# Designing a minibinder against a bacterial nucleotidyltransferase domain-containing protein

Target sequence: MDIESIKNIVAQWADSEPLVTKAYIFGSRARGDYRKDSDLDVAIEIEMEPGDESKLATWLCEKQGLEESLSRLIPYDLQLEYLNGDETPNVLSGVERESRPGKTGQWHK

Starting binder sequence: PPLLRFDPDRPGAPEARPHMDILGSIARRNGISVEELVRRVKDSGRTEYSSDEDFFNHAMAVARQ

Predicted structure:
């Protein structure tokens, strides 16, 4: 499956998930240096569910369901990561690094 | 660092507040009080966690019981 097909799948998935506000493909598949069996790395920004104390609480409670729903759509092992600006510096660095050169898959609501 | 210093007998301690905020969200989603969730964590007998995420995954598991 090529990167453009992966981008479209992730974009449609993110649009279907009310909590997801942004999605990014990063890692080896975004860089183009992947192996056939490489994971798909996806970072998401989310809204805080009403009644939760933080976005991190929403993420911890919703992660499994979000992983299951996206994993059904792709033929790779999924690494789904939470992105929240400077609170998630390792994920942020990976997303920022892989947006150059050539834009990686990014979806905004 | 790991949450090894979170004392479920002292949820009001200043160092427990960030943890209690997240536990509150977990409890609400499962229809229980945060006090009941803390009781289940204590009753599980588990006292050591490799990370904050490990602790909160355990808390979510006992919340569903």
């Amino acid at each position: 499956m090529d990167i453009e097909s992966i981008k479209n799948i992730v974009a449609q998935w993110a649009d279907s998930e009310p909590l997801v506000t942004k999605a990014y493909i990063f890692g080896s598949r975004a860089r183009g240096d992947y192996r056939k069996d490489s994971d798909l790395d996806v970072a998401i920004e989310i809204e805080m569910e009403p009644g939760d104390e933080s976005k991190l609480a929403t993420w911890l409670c919703e992660k499994q369901g979000l992983e299951e729903s996206l994993s059904r759509l792709i033929p790779y092992d999924l690494q789904l990561e939470y992105l929240n600006g400077d609170e998630t510096p390792n994920v942020l660095s990976g997303v920022e690094r892989e947006s150059r050169p050539g834009k990686t898959g990014q979806w905004h609501k | 660092p790991p949450l090894l210093r979170f004392d479920p007998d002292r949820p009001g301690a200043p160092e427990a507040r960030p943890h209690m905020d997240i536990l509150g969200s977990i409890a609400r989603r499962n229809g229980i009080s945060v006090e009941e969730l803390v009781r289940r964590v204590k009753d599980s007998g588990r006292t050591e966690y490799s990370s904050d995420e490990d602790f909160f995954n355990h808390a979510m598991a006992v919340a569903r019981q």

All structures and outcomes here are computed predictions; none has been measured.

## 1. What does glutamine in place of the binder's Arg28 do?

Arg28, on the first helix, reaches a target loop, where it forms a salt bridge with Asp52, rests against Gly51 and hydrogen-bonds to that glycine's backbone. With glutamine, predicted binding is reduced, so the starting design remains the running best. The model finds no reliable placement for the variant. Glutamine can donate hydrogen bonds but is shorter and neutral, so the missing charge pair is a likely cause.

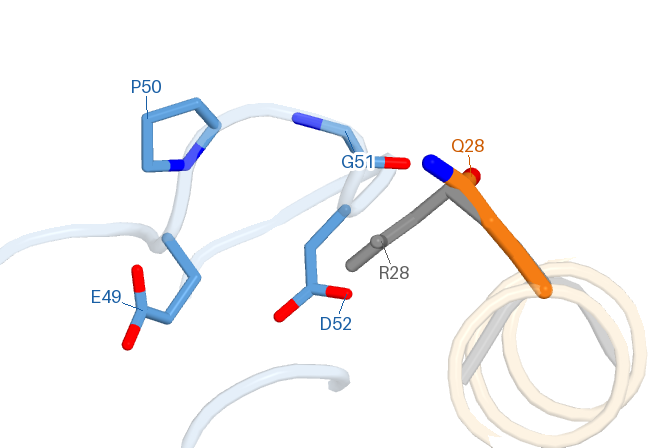
Glutamine in place of binder Arg28 near target Glu49, Pro50, Gly51 and Asp52, with the old side chain gray, the new one orange and target residues blue. These views use one predicted model apiece and draw its polar contacts as dashes; some don't hold up in repeat predictions, and the text doesn't count them.

## 2. How does the design fare with valine in place of Ile22?

The binder's Ile22, also on the first helix, lies against Leu56, Ala57 and Leu60, a nonpolar patch on a target helix. Predicted binding is essentially unchanged, and the running best keeps isoleucine. Valine touches only Ala57, and binder Arg29 no longer packs against target Glu62. Valine is one carbon smaller but similarly branched and nonpolar, which may be enough here.

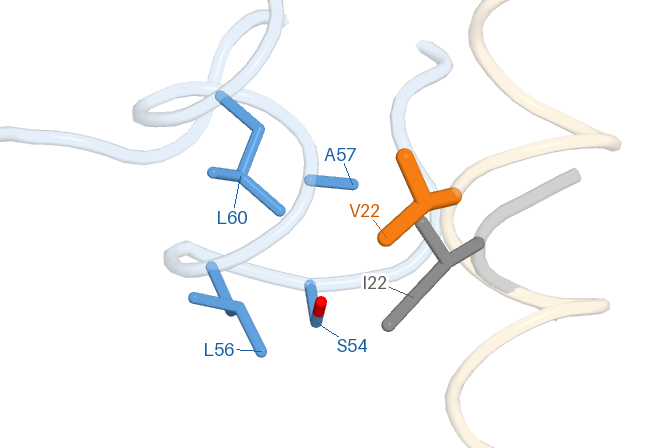
Valine in place of binder Ile22, with target Ser54, Leu56, Ala57 and Leu60.

## 3. What happens with tyrosine in place of Ser25?

The binder's Ser25, a turn further along, sits against target Asp52 and hydrogen-bonds to the backbone of target Glu53. This design ranks worse than the running best and is dropped. Its position on the target becomes uncertain. Serine's hydroxyl works close to the helix, whereas tyrosine's lies beyond a large ring that probably lacks room.

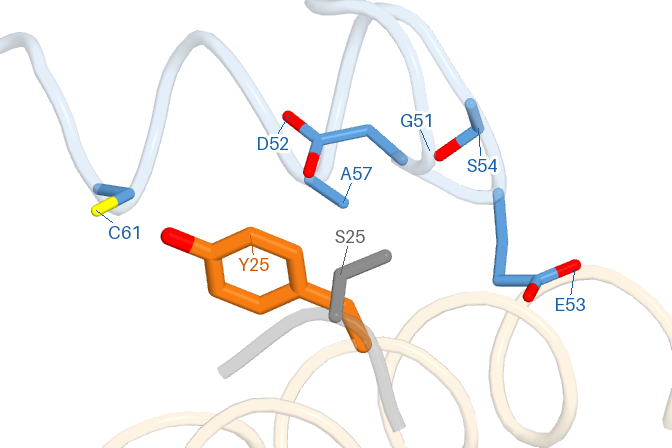
Tyrosine in place of binder Ser25, with target Gly51, Asp52, Glu53, Ser54, Ala57 and Cys61.

## 4. What follows from aspartate in place of the binder's Glu53?

This glutamate, on the third helix, forms a salt bridge with target Lys63. Computed binding goes down, and glutamate stays. No dependable complex emerges for the variant. Aspartate keeps the negative charge on a chain one carbon shorter, which suggests that reach matters as well as charge.

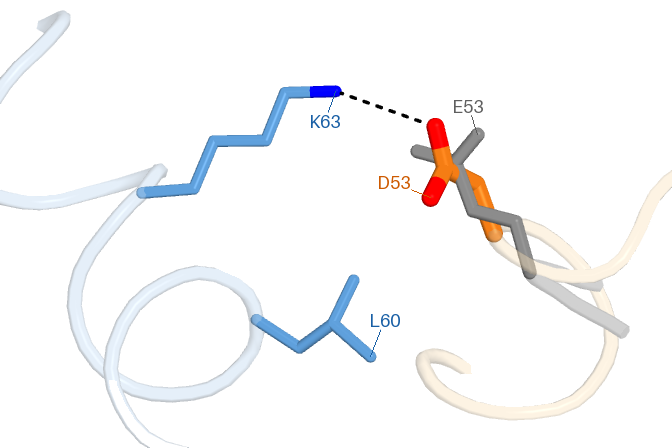
Aspartate in place of binder Glu53, with target Leu60 and Lys63.

## 5. What is the effect of serine in place of Arg28?

The binder's Arg28 holds the target loop through Gly51 and the salt bridge to Asp52. The modelled interaction gets weaker, and the substitution is set aside. The model cannot dock this design with confidence. Like glutamine, serine is polar but uncharged, and it is shorter still, so the loop seems to call for a long, positive side chain.

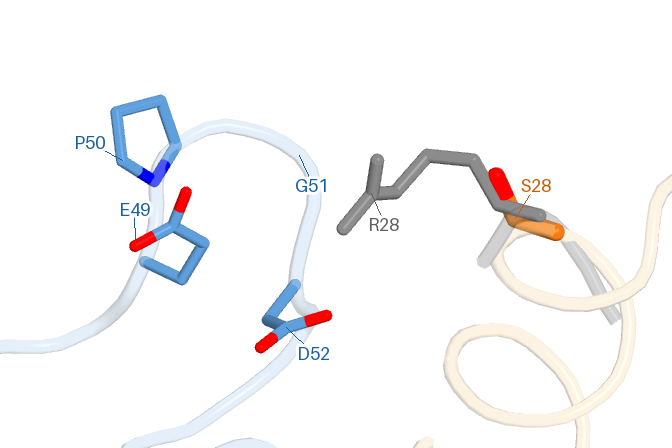
Serine in place of binder Arg28, with target Glu49, Pro50, Gly51 and Asp52.

## 6. How does serine in place of Ile22 compare?

The binder's Ile22 covers target Leu56, Ala57 and Leu60. Predicted binding is reduced relative to the running best, so isoleucine is retained. The variant has no well-defined binding arrangement. Where valine preserves most of the hydrocarbon bulk, serine probably leaves a gap and puts a hydroxyl against a surface with little to offer it.

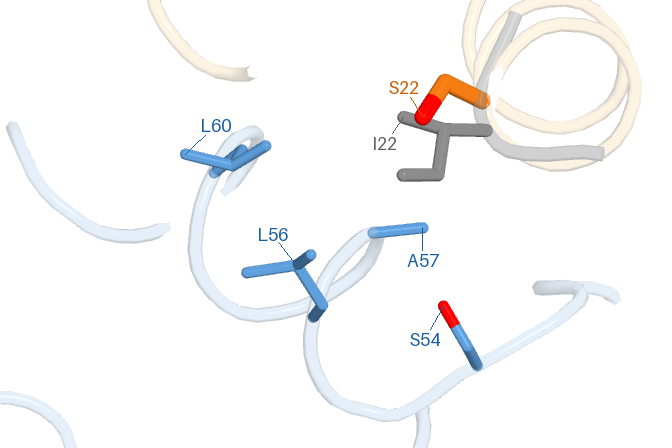
Serine in place of binder Ile22, with target Ser54, Leu56, Ala57 and Leu60.

## 7. What does glutamate in place of Ser50 do?

Ser50 lies in a binder loop and has no consistent contact with the target. The design ranks about level with the running best, and the substitution is not adopted. Glutamate makes no lasting contact either, so the added charge is presumably too far away to matter.

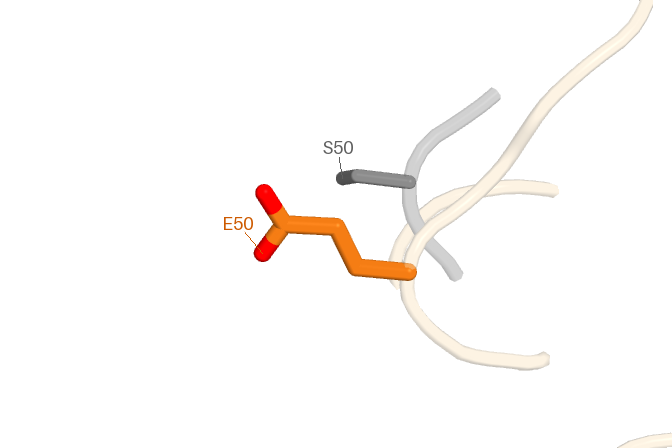
Glutamate in place of binder Ser50, with no target residue close enough to draw.

## 8. What happens with arginine in place of the binder's Glu53?

Glu53 supplies the negative partner for target Lys63. With arginine, the modelled interaction gets weaker, and the running best stands. The model is unsure where this binder sits. Reversing the charge would replace attraction to the lysine with repulsion; taken with aspartate, this points to a need for both negative charge and sufficient length.

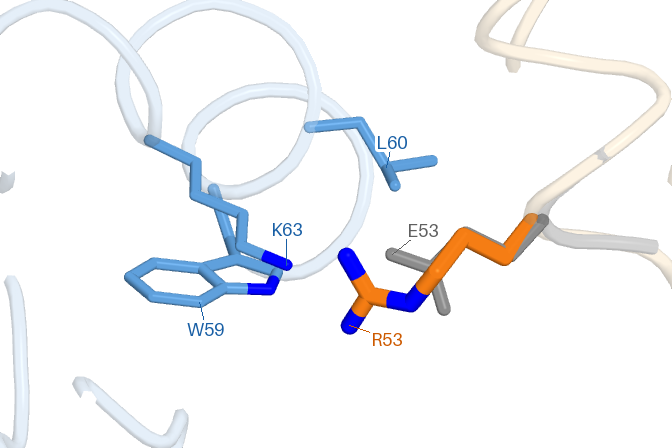
Arginine in place of binder Glu53, overlaid on the earlier design's pose, with target Trp59, Leu60 and Lys63.

## 9. How does the design fare with lysine in place of Arg29?

The binder's Arg29, on the first helix, forms salt bridges with target Asp52 and Glu62 and packs against Glu49, Cys61 and Glu62. Computed binding goes down, so arginine stays. The lysine design yields no trustworthy complex despite keeping the charge. Arginine's broad guanidinium group can engage two carboxylates at once, which lysine's single amine probably does less well.

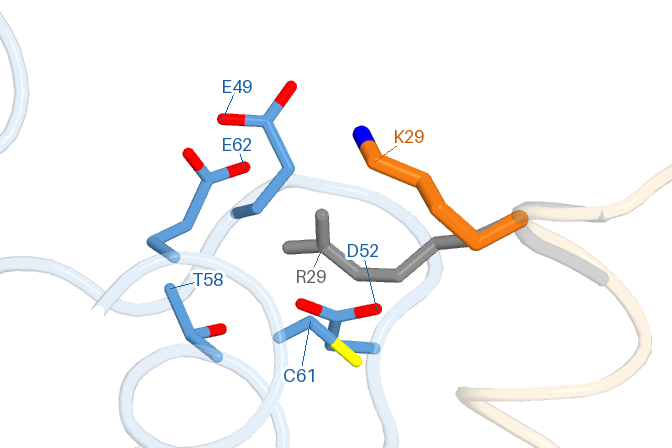
Lysine in place of binder Arg29, overlaid on the earlier design's pose, with target Glu49, Asp52, Thr58, Cys61 and Glu62.

## 10. What is the effect of arginine in place of Met60?

The binder's Met60, on the third helix, rests on target Leu60 and Cys61. The design ranks worse and is not carried forward. Its docking is too uncertain to show new contacts. Both side chains are long and flexible, but arginine ends in a charge that is likely costly to bury against these nonpolar residues.

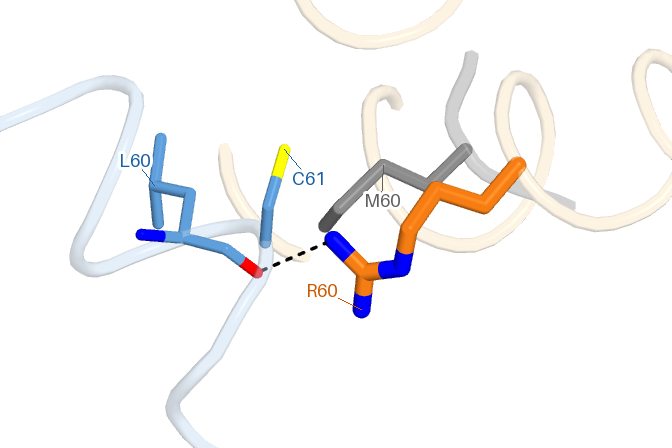
Arginine in place of binder Met60, with target Leu60 and Cys61.

## 11. What follows from lysine in place of Ile22?

The binder's Ile22 meets the hydrocarbon side chains of target Leu56, Ala57 and Leu60. Predicted binding is reduced, leaving the running best as it is. The model does not settle on a placement. Lysine lacks the compact branching of isoleucine and valine, and its amine would have to shed water with no acidic partner among those three residues.

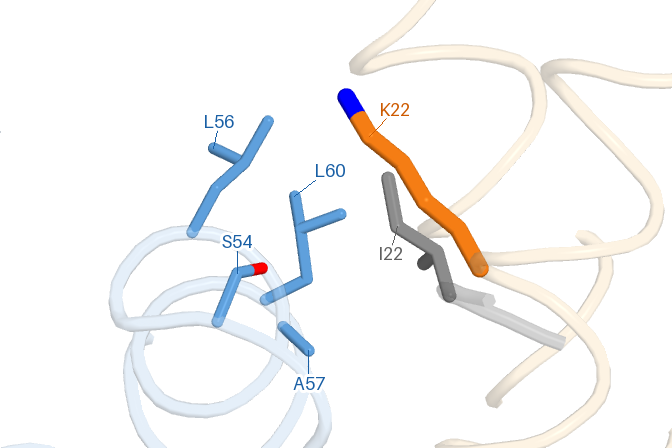
Lysine in place of binder Ile22, with target Ser54, Leu56, Ala57 and Leu60.

## 12. How does leucine in place of Ser25 compare?

The binder's Ser25 nestles against target Asp52 and bonds to the backbone of target Glu53. The modelled interaction gets weaker, and serine is kept. No convincing bound structure is found. Leucine has no hydroxyl and, like tyrosine, is much larger than serine, so both results fit a tight site suited to a small hydrogen-bonding residue.

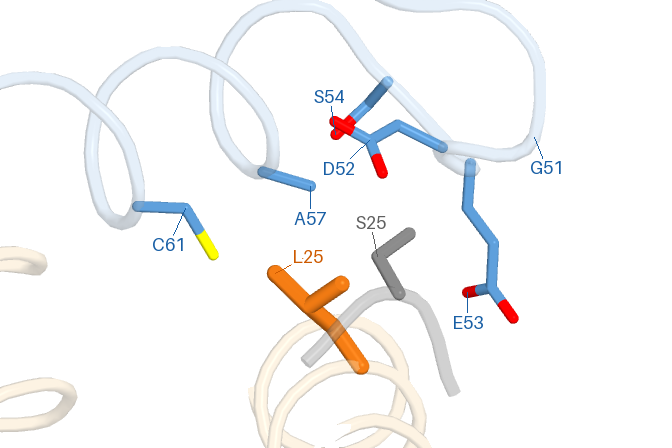
Leucine in place of binder Ser25, with target Gly51, Asp52, Glu53, Ser54, Ala57 and Cys61.

## 13. What does histidine in place of Ile22 do?

The binder's Ile22 fills the space beside target Leu56, Ala57 and Leu60. This design ranks worse than the running best, which is still the starting sequence. How the variant would sit is unclear. A flat, polar ring is probably a poor match, in shape and chemistry, for a spot that accepts isoleucine and valine.

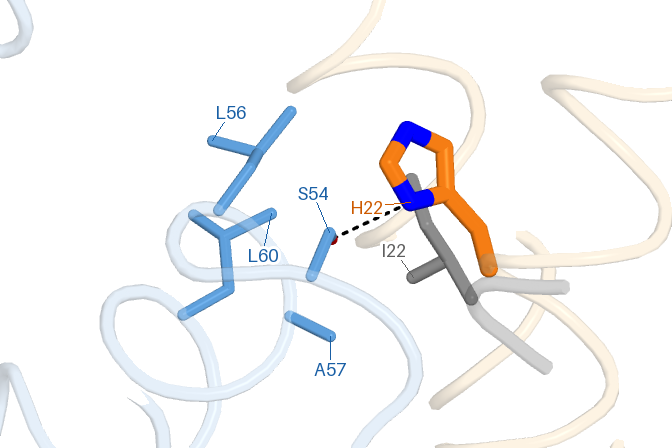
Histidine in place of binder Ile22, with target Ser54, Leu56, Ala57 and Leu60.

## 14. What happens with methionine in place of Ile26?

The binder's Ile26, on the first helix, only grazes target Cys61. Computed binding goes up sharply, and this design becomes the running best. Met26 packs against both Leu60 and Cys61 of the target. Elsewhere, binder Arg64 gains a hydrogen bond to target Gln64, while binder Ser25 stops packing against target Asp52. The longer, unbranched methionine plausibly reaches nonpolar surface that isoleucine cannot, though the new hydrogen bond may also contribute.

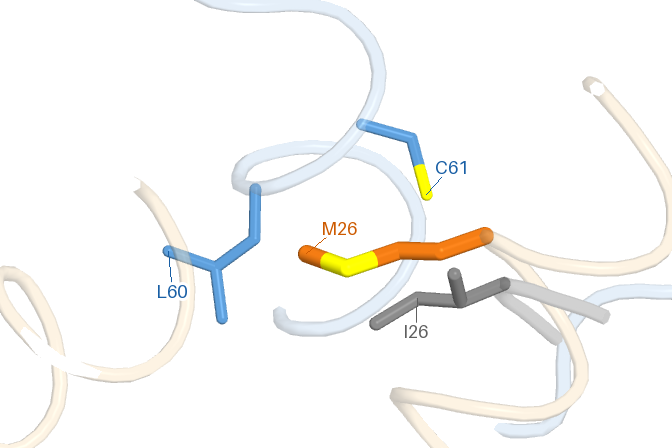
Methionine in place of binder Ile26, with target Leu60 and Cys61.

## 15. What is the effect of methionine in place of Ile22?

In the running best, which now carries Met26, binder Ile22 still lies on target Leu56, Ala57 and Leu60. The modelled interaction gets much weaker, so the running best keeps Ile22 alongside Met26. The variant cannot be placed reliably. Being nonpolar is apparently not enough at position 22: only isoleucine and valine, both compact and branched next to the backbone, are tolerated among the residues tried.

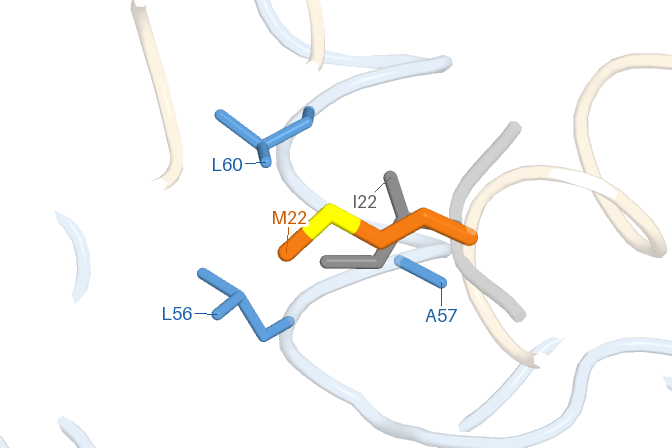
Methionine in place of binder Ile22, with target Leu56, Ala57 and Leu60.

## 16. How does the design fare with tyrosine in place of the binder's Asp52?

This aspartate, on the third helix, makes no regular contact with the target. Predicted binding is greatly improved over the running best, and tyrosine is carried forward. Tyr52 packs against target Leu56, probably giving it a broad nonpolar face that aspartate cannot supply.

Other contacts shift too. Binder Asp21 now touches target Ser54, binder Arg28 hydrogen-bonds to the backbone of target Pro50, and binder Glu53 packs on target Leu60. Meanwhile, binder Ile22 leaves target Leu56, and Met26 loses its packing on target Leu60 and Cys61. The gain may therefore reflect a resettled interface as well as the ring itself.

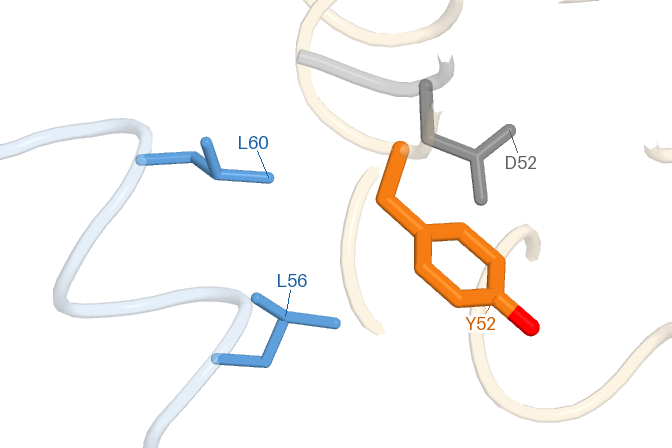
Tyrosine in place of binder Asp52, with target Leu56 and Leu60.

## The resulting design

The best design overall carries methionine in place of Ile26 and tyrosine in place of Asp52. It ranks far better than the start, and its interface is predicted with confidence.

Final binder sequence: PPLLRFDPDRPGAPEARPHMDILGSMARRNGISVEELVRRVKDSGRTEYSSYEDFFNHAMAVARQ

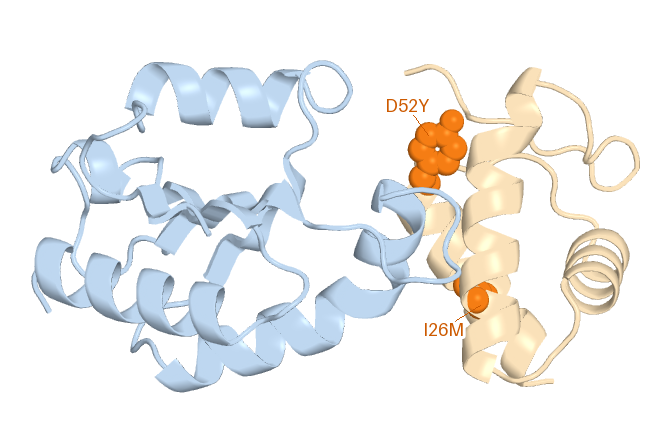
The whole final complex, with the target pale blue, the binder pale orange and the side chains that differ from the start as orange spheres.

## What this target wants from a binder

The predictions favor nonpolar cover for the target helix at Leu56, Ala57, Leu60 and Cys61. In the final model, the binder supplies Ile22 against Ala57 and Leu60, Tyr52 against Leu56, and Phe56, never varied, against Leu60 and Cys61. Position 22 suits a compact, branched side chain. Methionine is favored at binder positions 26 and 60, although neither remains among the final contacts, so their roles there are uncertain.

Around this patch, the predictions favor charges with the right reach and shape. Binder Arg28 and Arg29 both pair with target Asp52, and Arg29 also bridges to Glu62. Binder Glu53 pairs with target Lys63, and binder Arg17, also untested, with target Glu53. Binder position 25 suits a small serine, which in the final model hydrogen-bonds to target Asp52 and touches Ala57.

On the binder, the predictions argue against bulk at 25, polar or long flexible side chains at 22, neutral replacements at 28, and positive charge at 53 or 60. Even substitutions that preserve charge, lysine at 29 and aspartate at 53, reduce predicted binding. Both large computed gains come from placing a longer, largely nonpolar side chain beside the target helix, at positions that initially make little or no contact.